# Mutating a nanobody against a Pantoea DUF3658 protein

The target is a DUF3658 domain-containing protein from Pantoea, possibly just one domain of it: MMNFKTSIDIDEATCQEMILKECTHEWTSVTYIVADVMTETLEKYGKMEGDLAIEERLKYLASIGLIEIDDPSQRYGRYNVRLSKAYRTK

The starting binder is a 120-residue nanobody: EVQLAESGGGLVEPGGSLRLSCAASGRIDGIFLMGWGRQAPGKQRELVATISLGGRIWYVDSVKGRFTISRDNAKNTVYLQMNSLKPEDTAVYYCNAYYLLGGGPADESWGQGTQVTVSS

The predicted pose of the binder on its target:
């Protein structure tokens, strides 16, 4: 089995930008976001970044108010996310 | 847990086509990424194509324009349409899935493989 990891190989700011680019102002399952970012890292760097590492960056973005989580008490894969109303995408 | 069953491999002449299928069963509600890898004799396994739950697709460069991945959500099945096959495509092809089991760490599953041989 592939082992998912909690530490990130790519630059943290780059991962955070990918997450924000994939999010919209509509509630979306966290696994949709994570899967799309994993695919983008494979595209750009030839290797998929770990899903737990991506989730950690996503939770950081939520902690600083750029992303909302609908139920922060839920386990990984069981919650939805969206861009904060204050955040403007490019 | 998730079980993956591949089919559709075989022997084909260069330039021919094959369609691989992979049916997922078991605890499939947590699958968020599926794909295909291949392993040629004496080589390491390589990813060939992936498709995310949201529909984002990736191909390794050597198959772009020749292979197409697709997904039938109703059947929990992914397909790999392989056109313009070359001897270099000869390998065992494995389906894979990334999935969650109730909020624990994600896991990865691979099928048993199906042989594709491209030879005159």
């Amino acid at each position: 089995m592939m082992n998912f990891k909690t530490s990130i190989d790519i630059d943290e700011a780059t991962c955070q930008e990918m997450i924000l680019k994939e999010c919209t102002h509509e509630w979306t399952s966290v696994t949709y976001i994570v899967a799309d970012v994993m695919t983008e890292t494979l595209e750009k760097y030839g290797k998929m970044e770990g899903d737990l590492a991506i989730e950690e960056r996503l939770k950081y973005l939520a902690s600083i108010g750029l992303i909302e989580i609908d139920d922060p008490s839920q386990r990984y894969g069981r919650y939805n996310v969206r861009l904060s109303k204050a955040y403007r995408t490019k | 847990e998730v079980q993956l069953a591949e089919s559709g491999g075989g022997l084909v002449e260069p330039g021919g086509s094959l369609r691989l299928s992979c049916a997922a069963s078991g605890r499939i509600d947590g699958i968020f990424l599926m794909g295909w890898g291949r392993q040629a004799p004496g080589k390491q396994r390589e990813l060939v194509a992936t498709i995310s739950l949201g529909g984002r697709i990736w191909y390794v460069d050597s198959v772009k324009g020749r292979f197409t991945i697709s997904r039938d959500n109703a059947k929990n099945t992914v397909y790999l349409q392989m056109n313009s096959l070359k001897p270099e495509d000869t390998a065992v092809y494995y389906c894979n899935a990334y999935y969650l089991l109730g909020g624990g760490p994600a896991d990865e599953s691979w099928g048993q493989g199906t042989q594709v041989t491209v030879s005159s």

The site centers on a helical stretch of the target, from T31 to E43. It offers greasy surface at Y32, A35, M38 and L42, and acidic side chains at D36, E40 and E43, joined by E22. Target loops add M2, F4, M48 and Y76.

All structures and binding effects here are computed, and would need experiments to confirm them. Numbering runs sequentially along each chain, without an antibody scheme. Each trial mutates the binder and compares it with the reference, the best design so far.

## Trial 1: L100->V/E108->Q

In CDR3, L100 rests against target Y76 and E108 against target M2. What if one shrinks and the other loses its charge?

Prediction: The effect is neutral, so the starting design remains the reference. V100 still reaches Y76, while Q108 only grazes target M1. Neither the longer leucine nor the charge seems essential.

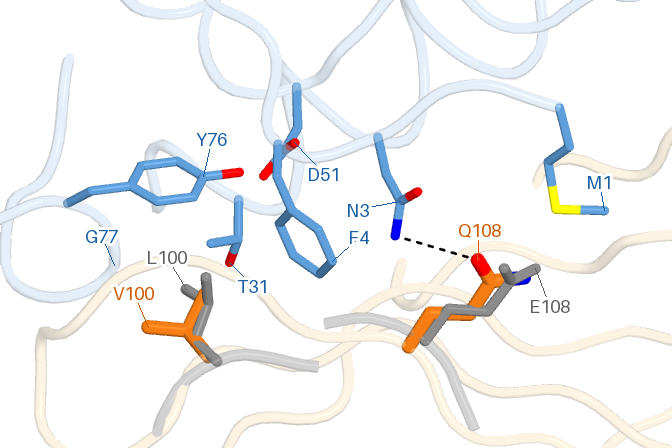
L100->V/E108->Q near target M1, F4 and Y76, with old side chains gray, new ones orange and target residues blue. These views use one predicted model apiece and draw its polar contacts as dashes; the text goes by what most predictions agree on, which may be fewer bonds.

## Trial 2: L53->Y/A106->I

L53 in CDR2 lies against target Y32, and A106 in CDR3 just brushes target D51. Do larger side chains help?

Prediction: Expected affinity hardly moves, and the reference stays. Y53 keeps the Y32 contact and I106 meets target M38 and D51, but the added bulk brings no net gain.

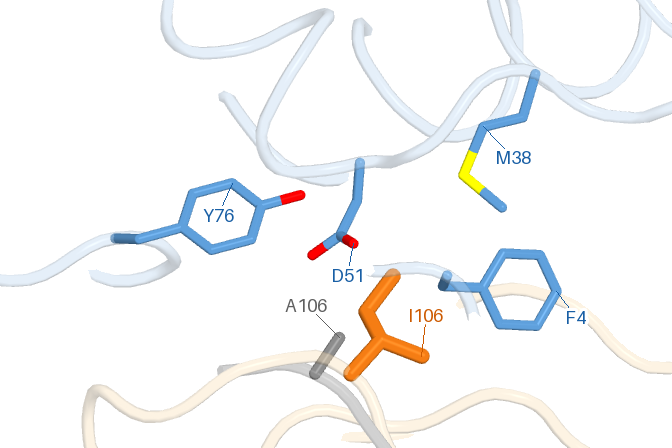
A106->I near target M38 and D51.

## Trial 3: L33->S

L33 in CDR1 touches target M48. How does a small polar residue fare there?

Prediction: The mutant underperforms in silico and is dropped. Its binding position cannot be modelled reliably, so there are no new contacts to read. Serine probably offers too little hydrophobic surface beside the methionine.

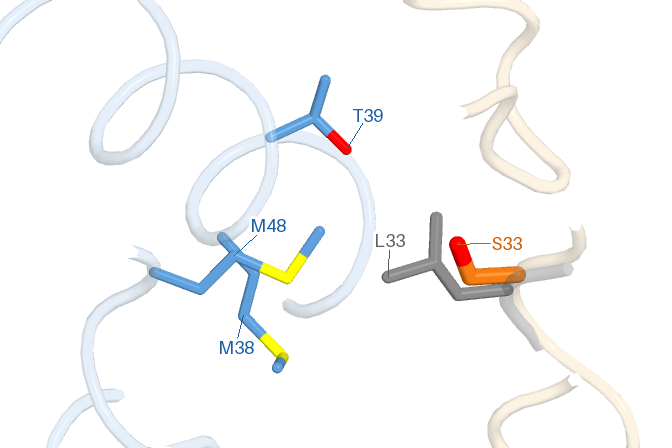
L33->S with target M38, T39 and M48.

## Trial 4: L33->I/L53->I

These leucines contact target M48 and Y32, respectively. Isoleucine is the same size but branches closer to the backbone. Does shape matter?

Prediction: The pair is expected to enhance affinity and becomes the reference. I33 touches target A35 and M38 as well as M48, while I53 stays against Y32. A closer hydrophobic fit is plausible, though this trial cannot divide the credit.

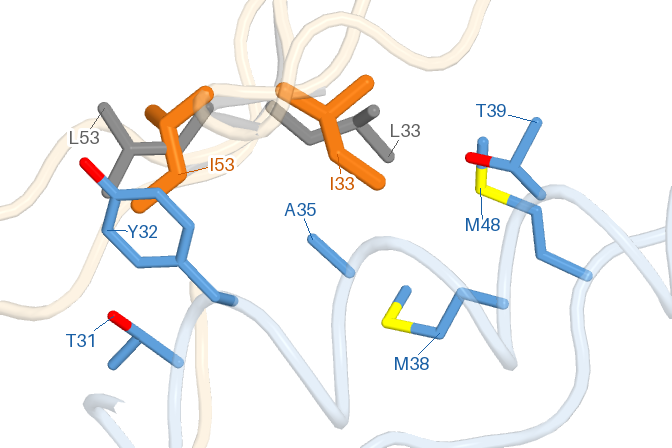
L33->I/L53->I with target Y32, A35, M38 and M48.

## Trial 5: F32->H

F32 in CDR1 covers target A35 and M38. What does a smaller, polar ring do?

Prediction: It ties with the reference and is not kept. H32 sits against target T31 and Y32, hydrogen bonding to T31. The binder repositions, and its L100 leaves target Y76 for A35, M38 and D51, perhaps making up for the missing phenyl ring.

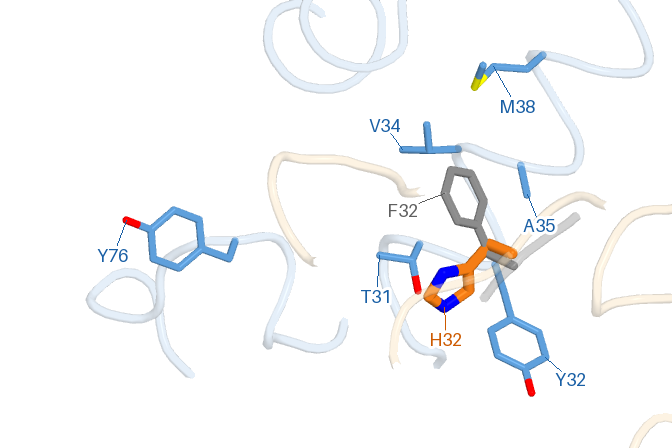
F32->H near target T31, Y32, A35 and M38.

## Trial 6: F32->W/W58->K

F32 contacts target A35 and M38, while W58 in CDR2 lies across target L42 and E43. How about a bigger ring at 32 and a positive charge at 58?

Prediction: The predicted effect is strongly negative, and the pair is discarded. W32 spreads over target T31, V34, A35, D51 and Y76. K58 forms salt bridges with target E40 and E43 but leaves L42, and binder R56 loses its contacts with T39, E40 and E43. The lysine may compete with R56, or the tryptophan may crowd its site. Either could be responsible.

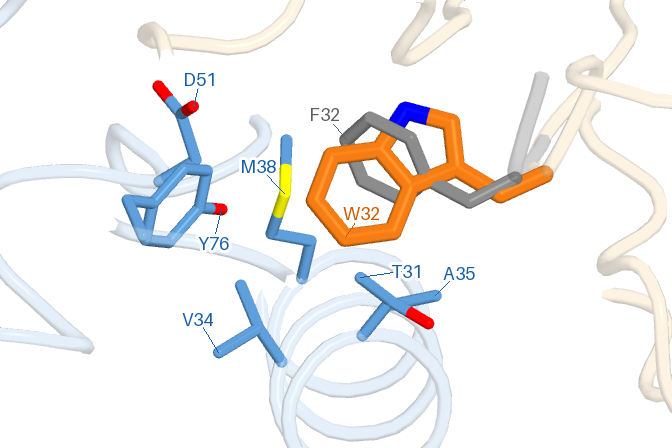
F32->W among target T31, V34, A35, D51 and Y76.

## Trial 7: W58->L/Y98->W

W58 covers target L42 and E43, and Y98 in CDR3 touches target M48. What happens when the first gets smaller and the second larger?

Prediction: No real change in affinity is expected, so the reference holds. L58 keeps both partners, and W98 reaches target M38 as well as M48. Position 58 apparently does not require a ring.

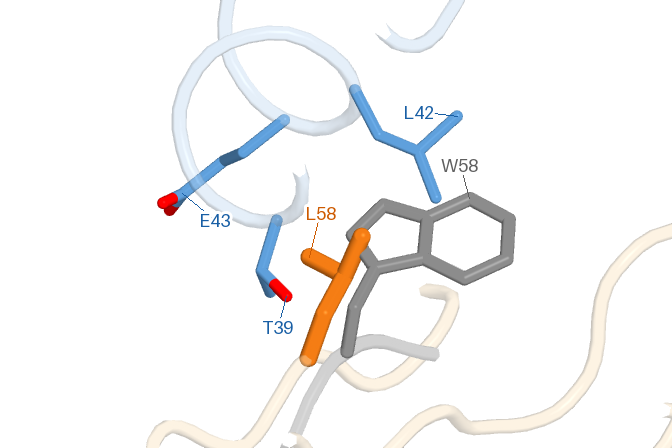
W58->L beside target L42 and E43.

## Trial 8: W58->V/P105->F

W58, over target L42 and E43, now becomes smaller still. P105 in CDR3, against target L52, becomes aromatic. Does the combination matter?

Prediction: The two designs are level in silico, and neither mutation is kept. F105 stays with L52, while V58 retains only E43. Binder T50 picks up L42 and binder D29 forms a salt bridge with target R78, which may compensate.

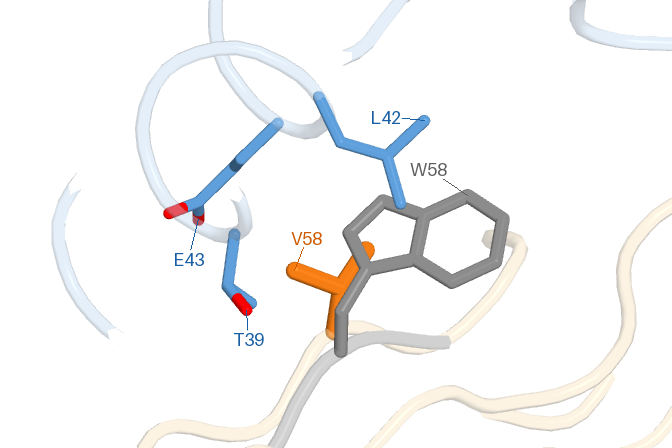
W58->V beside target L42 and E43.

## Trial 9: G54->Y

G54 in CDR2 skims target Y32 and D36. Is there room for a tyrosine?

Prediction: This mutation is expected to reduce affinity and is set aside. Y54 meets target T31 and Y32 and hydrogen bonds to T31, but the binder moves. Its S52 loses target A35 and the hydrogen bond to D36, and its I53 comes off Y32. The ring seems to displace more useful contacts than it supplies.

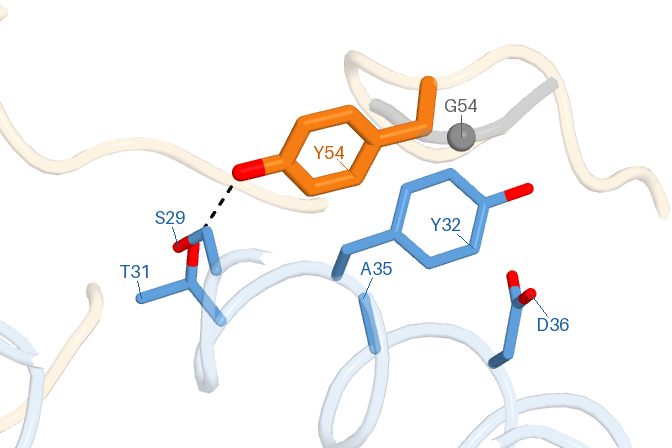
G54->Y near target T31, Y32 and D36.

## Trial 10: F32->Y/G54->D

F32 sits over target A35 and M38, and G54 lies close to target Y32 and D36. What do an added hydroxyl and an acid do?

Prediction: The net effect is neutral, leaving the reference in place. Binder Y32 contacts target T31 and Y32, and the binder moves, with L100 relocating as in trial 5. D54 lands near the like-charged D36, so any repulsion is presumably mild or offset.

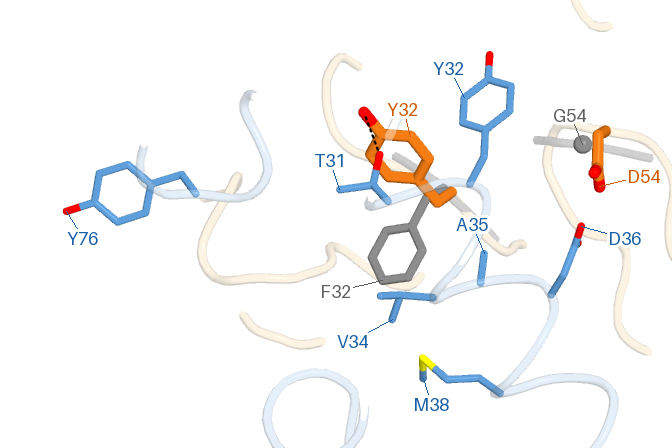
F32->Y/G54->D with target T31, Y32 and D36.

## Trial 11: I33->L

I33 touches target A35, M38 and M48. What if this half of trial 4 is undone?

Prediction: Computed binding is about the same, and I33 stays. Leucine reaches only M48, yet that seems sufficient. This points to I53 as the likelier source of the earlier gain.

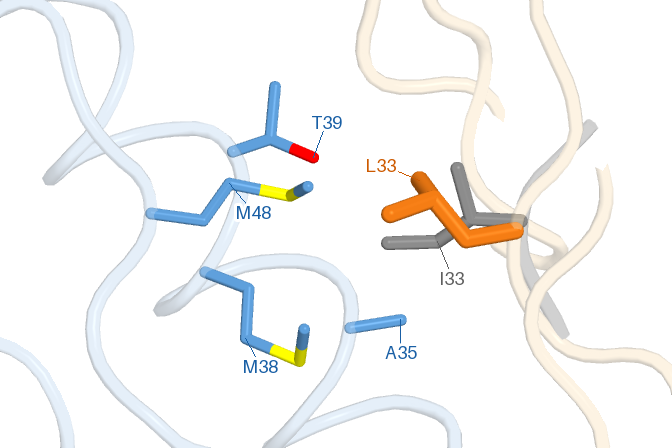
I33->L with target A35, M38 and M48.

## Trial 12: I53->S/R56->H

I53 leans on target Y32. R56, also in CDR2, forms salt bridges with target E22 and E43 and runs along D36, T39 and E40. Can shorter residues do these jobs?

Prediction: The pair underperforms the reference in silico and is rejected. S53 still touches Y32, and H56 still lies along D36, T39 and E40, but the salt bridges are gone. Histidine is mostly uncharged at neutral pH and serine is barely hydrophobic, so both could contribute.

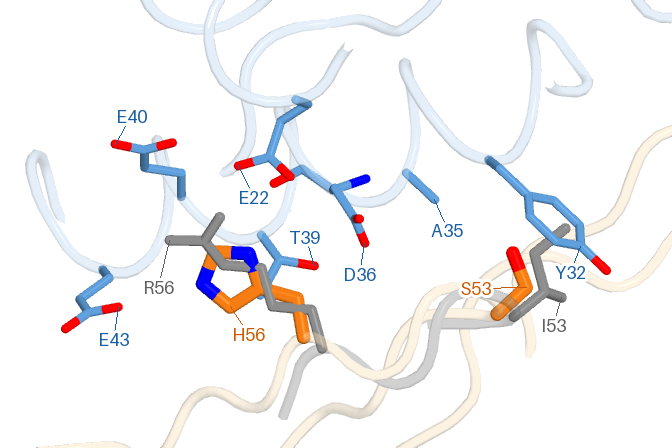
I53->S/R56->H with target E22, Y32, D36, E40 and E43.

## Trial 13: T50->Y

T50 in CDR2 makes only glancing contact with target T39, L42 and M48. What does a longer reach do?

Prediction: Affinity is expected to stay much the same, so threonine remains. Y50 settles against L42 and M48, while binder L100 loses target Y76. The two changes may cancel.

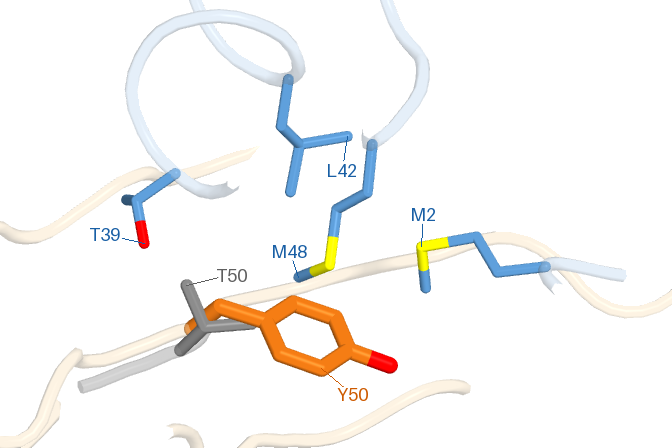
T50->Y near target L42 and M48.

## Trial 14: I53->L/A106->V

I53 contacts target Y32, and the backbone of A106 now hydrogen bonds to target D51. What follows from restoring leucine and enlarging the alanine?

Prediction: The predicted effect is negative, and the reference is unchanged. L53 still meets Y32, and V106 touches D51 without the hydrogen bond. The result fits a preference for isoleucine over leucine at 53, though V106 may share the cost.

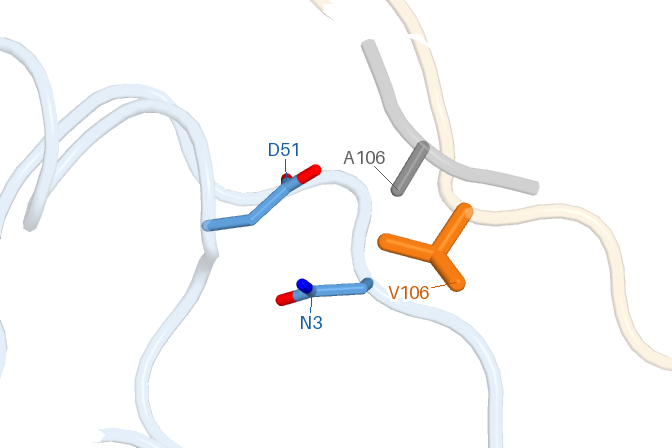
A106->V beside target N3 and D51.

## Trial 15: D29->F/G103->D

D29 in CDR1 has no consistent target partner, and G103 in CDR3 only grazes target R75. Do mutations at these margins register?

Prediction: The pair outperforms the reference in silico and replaces it. F29 lies against target R78, while D103 sits loosely near R75 and R78. Binder L101 gains a backbone hydrogen bond to R78, although A106 loses its bond to D51. Aromatic rings pair well with arginine and an acid complements its charge, so either mutation could help.

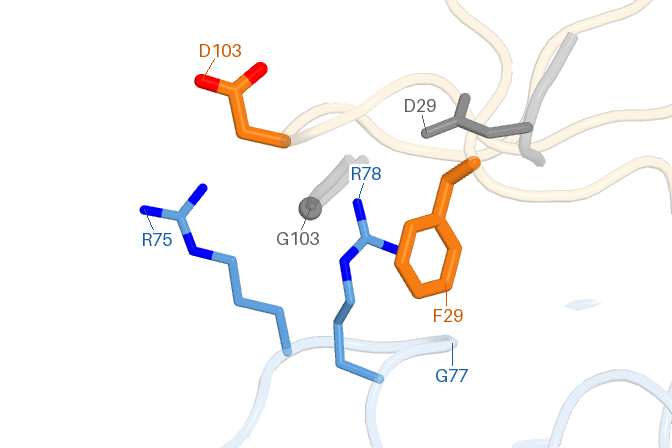
D29->F/G103->D with target R75, G77 and R78.

## Trial 16: F32->L

In the current reference, F32 contacts target T31. What if the ring gives way to an aliphatic side chain?

Prediction: The predicted effect is positive, making this the new reference. L32 touches both T31 and A35. Elsewhere, binder F29 reaches target G77, D103 closes on R75, and Y98 hydrogen bonds to the backbone of F4. Leucine may fit the helix better than a rigid ring, letting the loops settle.

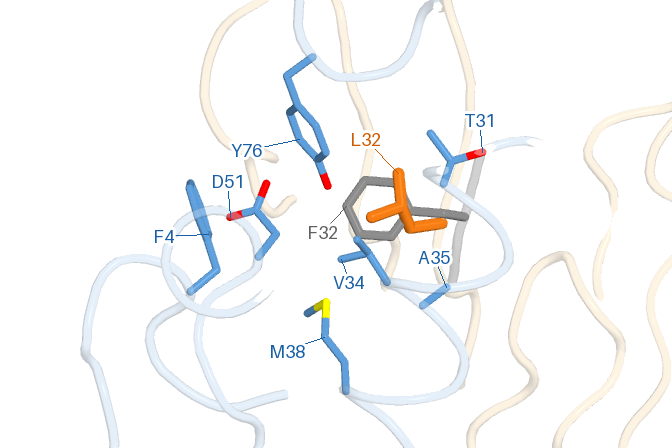
F32->L near target T31 and A35.

## Trial 17: R56->K/N96->R

R56 bridges to target E22 and E43, while N96 in CDR3 has no lasting target contact. How do lysine and arginine fare in their places?

Prediction: Expected affinity is essentially unchanged, and the pair is not adopted. K56 keeps the E22 salt bridge but not the one to E43, and R96 touches target F4. Together with trial 12, this suggests that positive charge at 56 matters more than arginine itself.

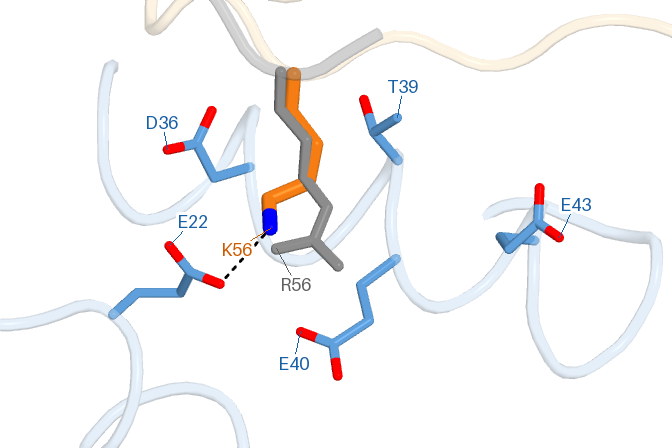
R56->K with target E22, D36, E40 and E43.

## The resulting design

The overall best comes from trial 16 and carries D29->F/F32->L/L33->I/L53->I/G103->D. It far outperforms the starting design in silico, with a confidently modelled interface in which binder D103 forms a salt bridge with target R75.

Its sequence is: EVQLAESGGGLVEPGGSLRLSCAASGRIFGILIMGWGRQAPGKQRELVATISIGGRIWYVDSVKGRFTISRDNAKNTVYLQMNSLKPEDTAVYYCNAYYLLGDGPADESWGQGTQVTVSS

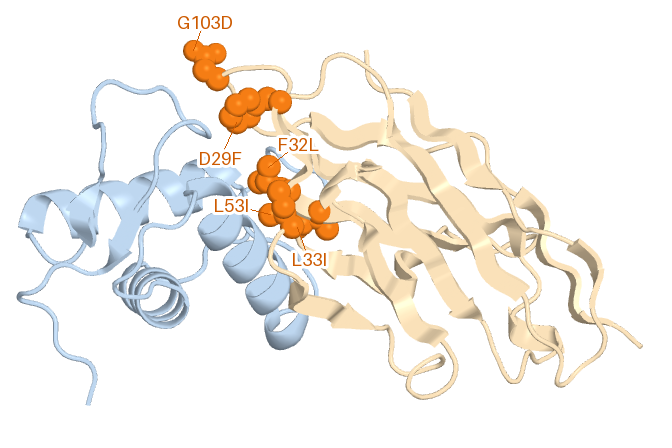
The final complex, with the target pale blue, the binder pale orange and mutated side chains as orange spheres.

## What this target wants

Along the target's helix, the predictions favor medium-sized hydrophobic side chains: leucine at binder position 32 against T31 and A35, isoleucine or leucine at 33 against M48, and isoleucine at 53 against Y32. The acidic patch around target E22 and E43 appears to want a long, positive residue at 56. Beside it, binder S52 hydrogen bonds to target D36, and a hydrophobic residue at 58 joins binder L47 over target L42.

At the target's R75 to R78 loop, the predictions favor phenylalanine at 29 and aspartate at 103, tested only together. Binder Y98 and L100 complete the interface at target F4, M38 and Y76.

The mutations to avoid are serine at 33 and tyrosine at 54, along with the pairs F32->W/W58->K, I53->S/R56->H and I53->L/A106->V. Extra contact from a larger side chain often brings no predicted gain, especially when it costs neighboring residues their own.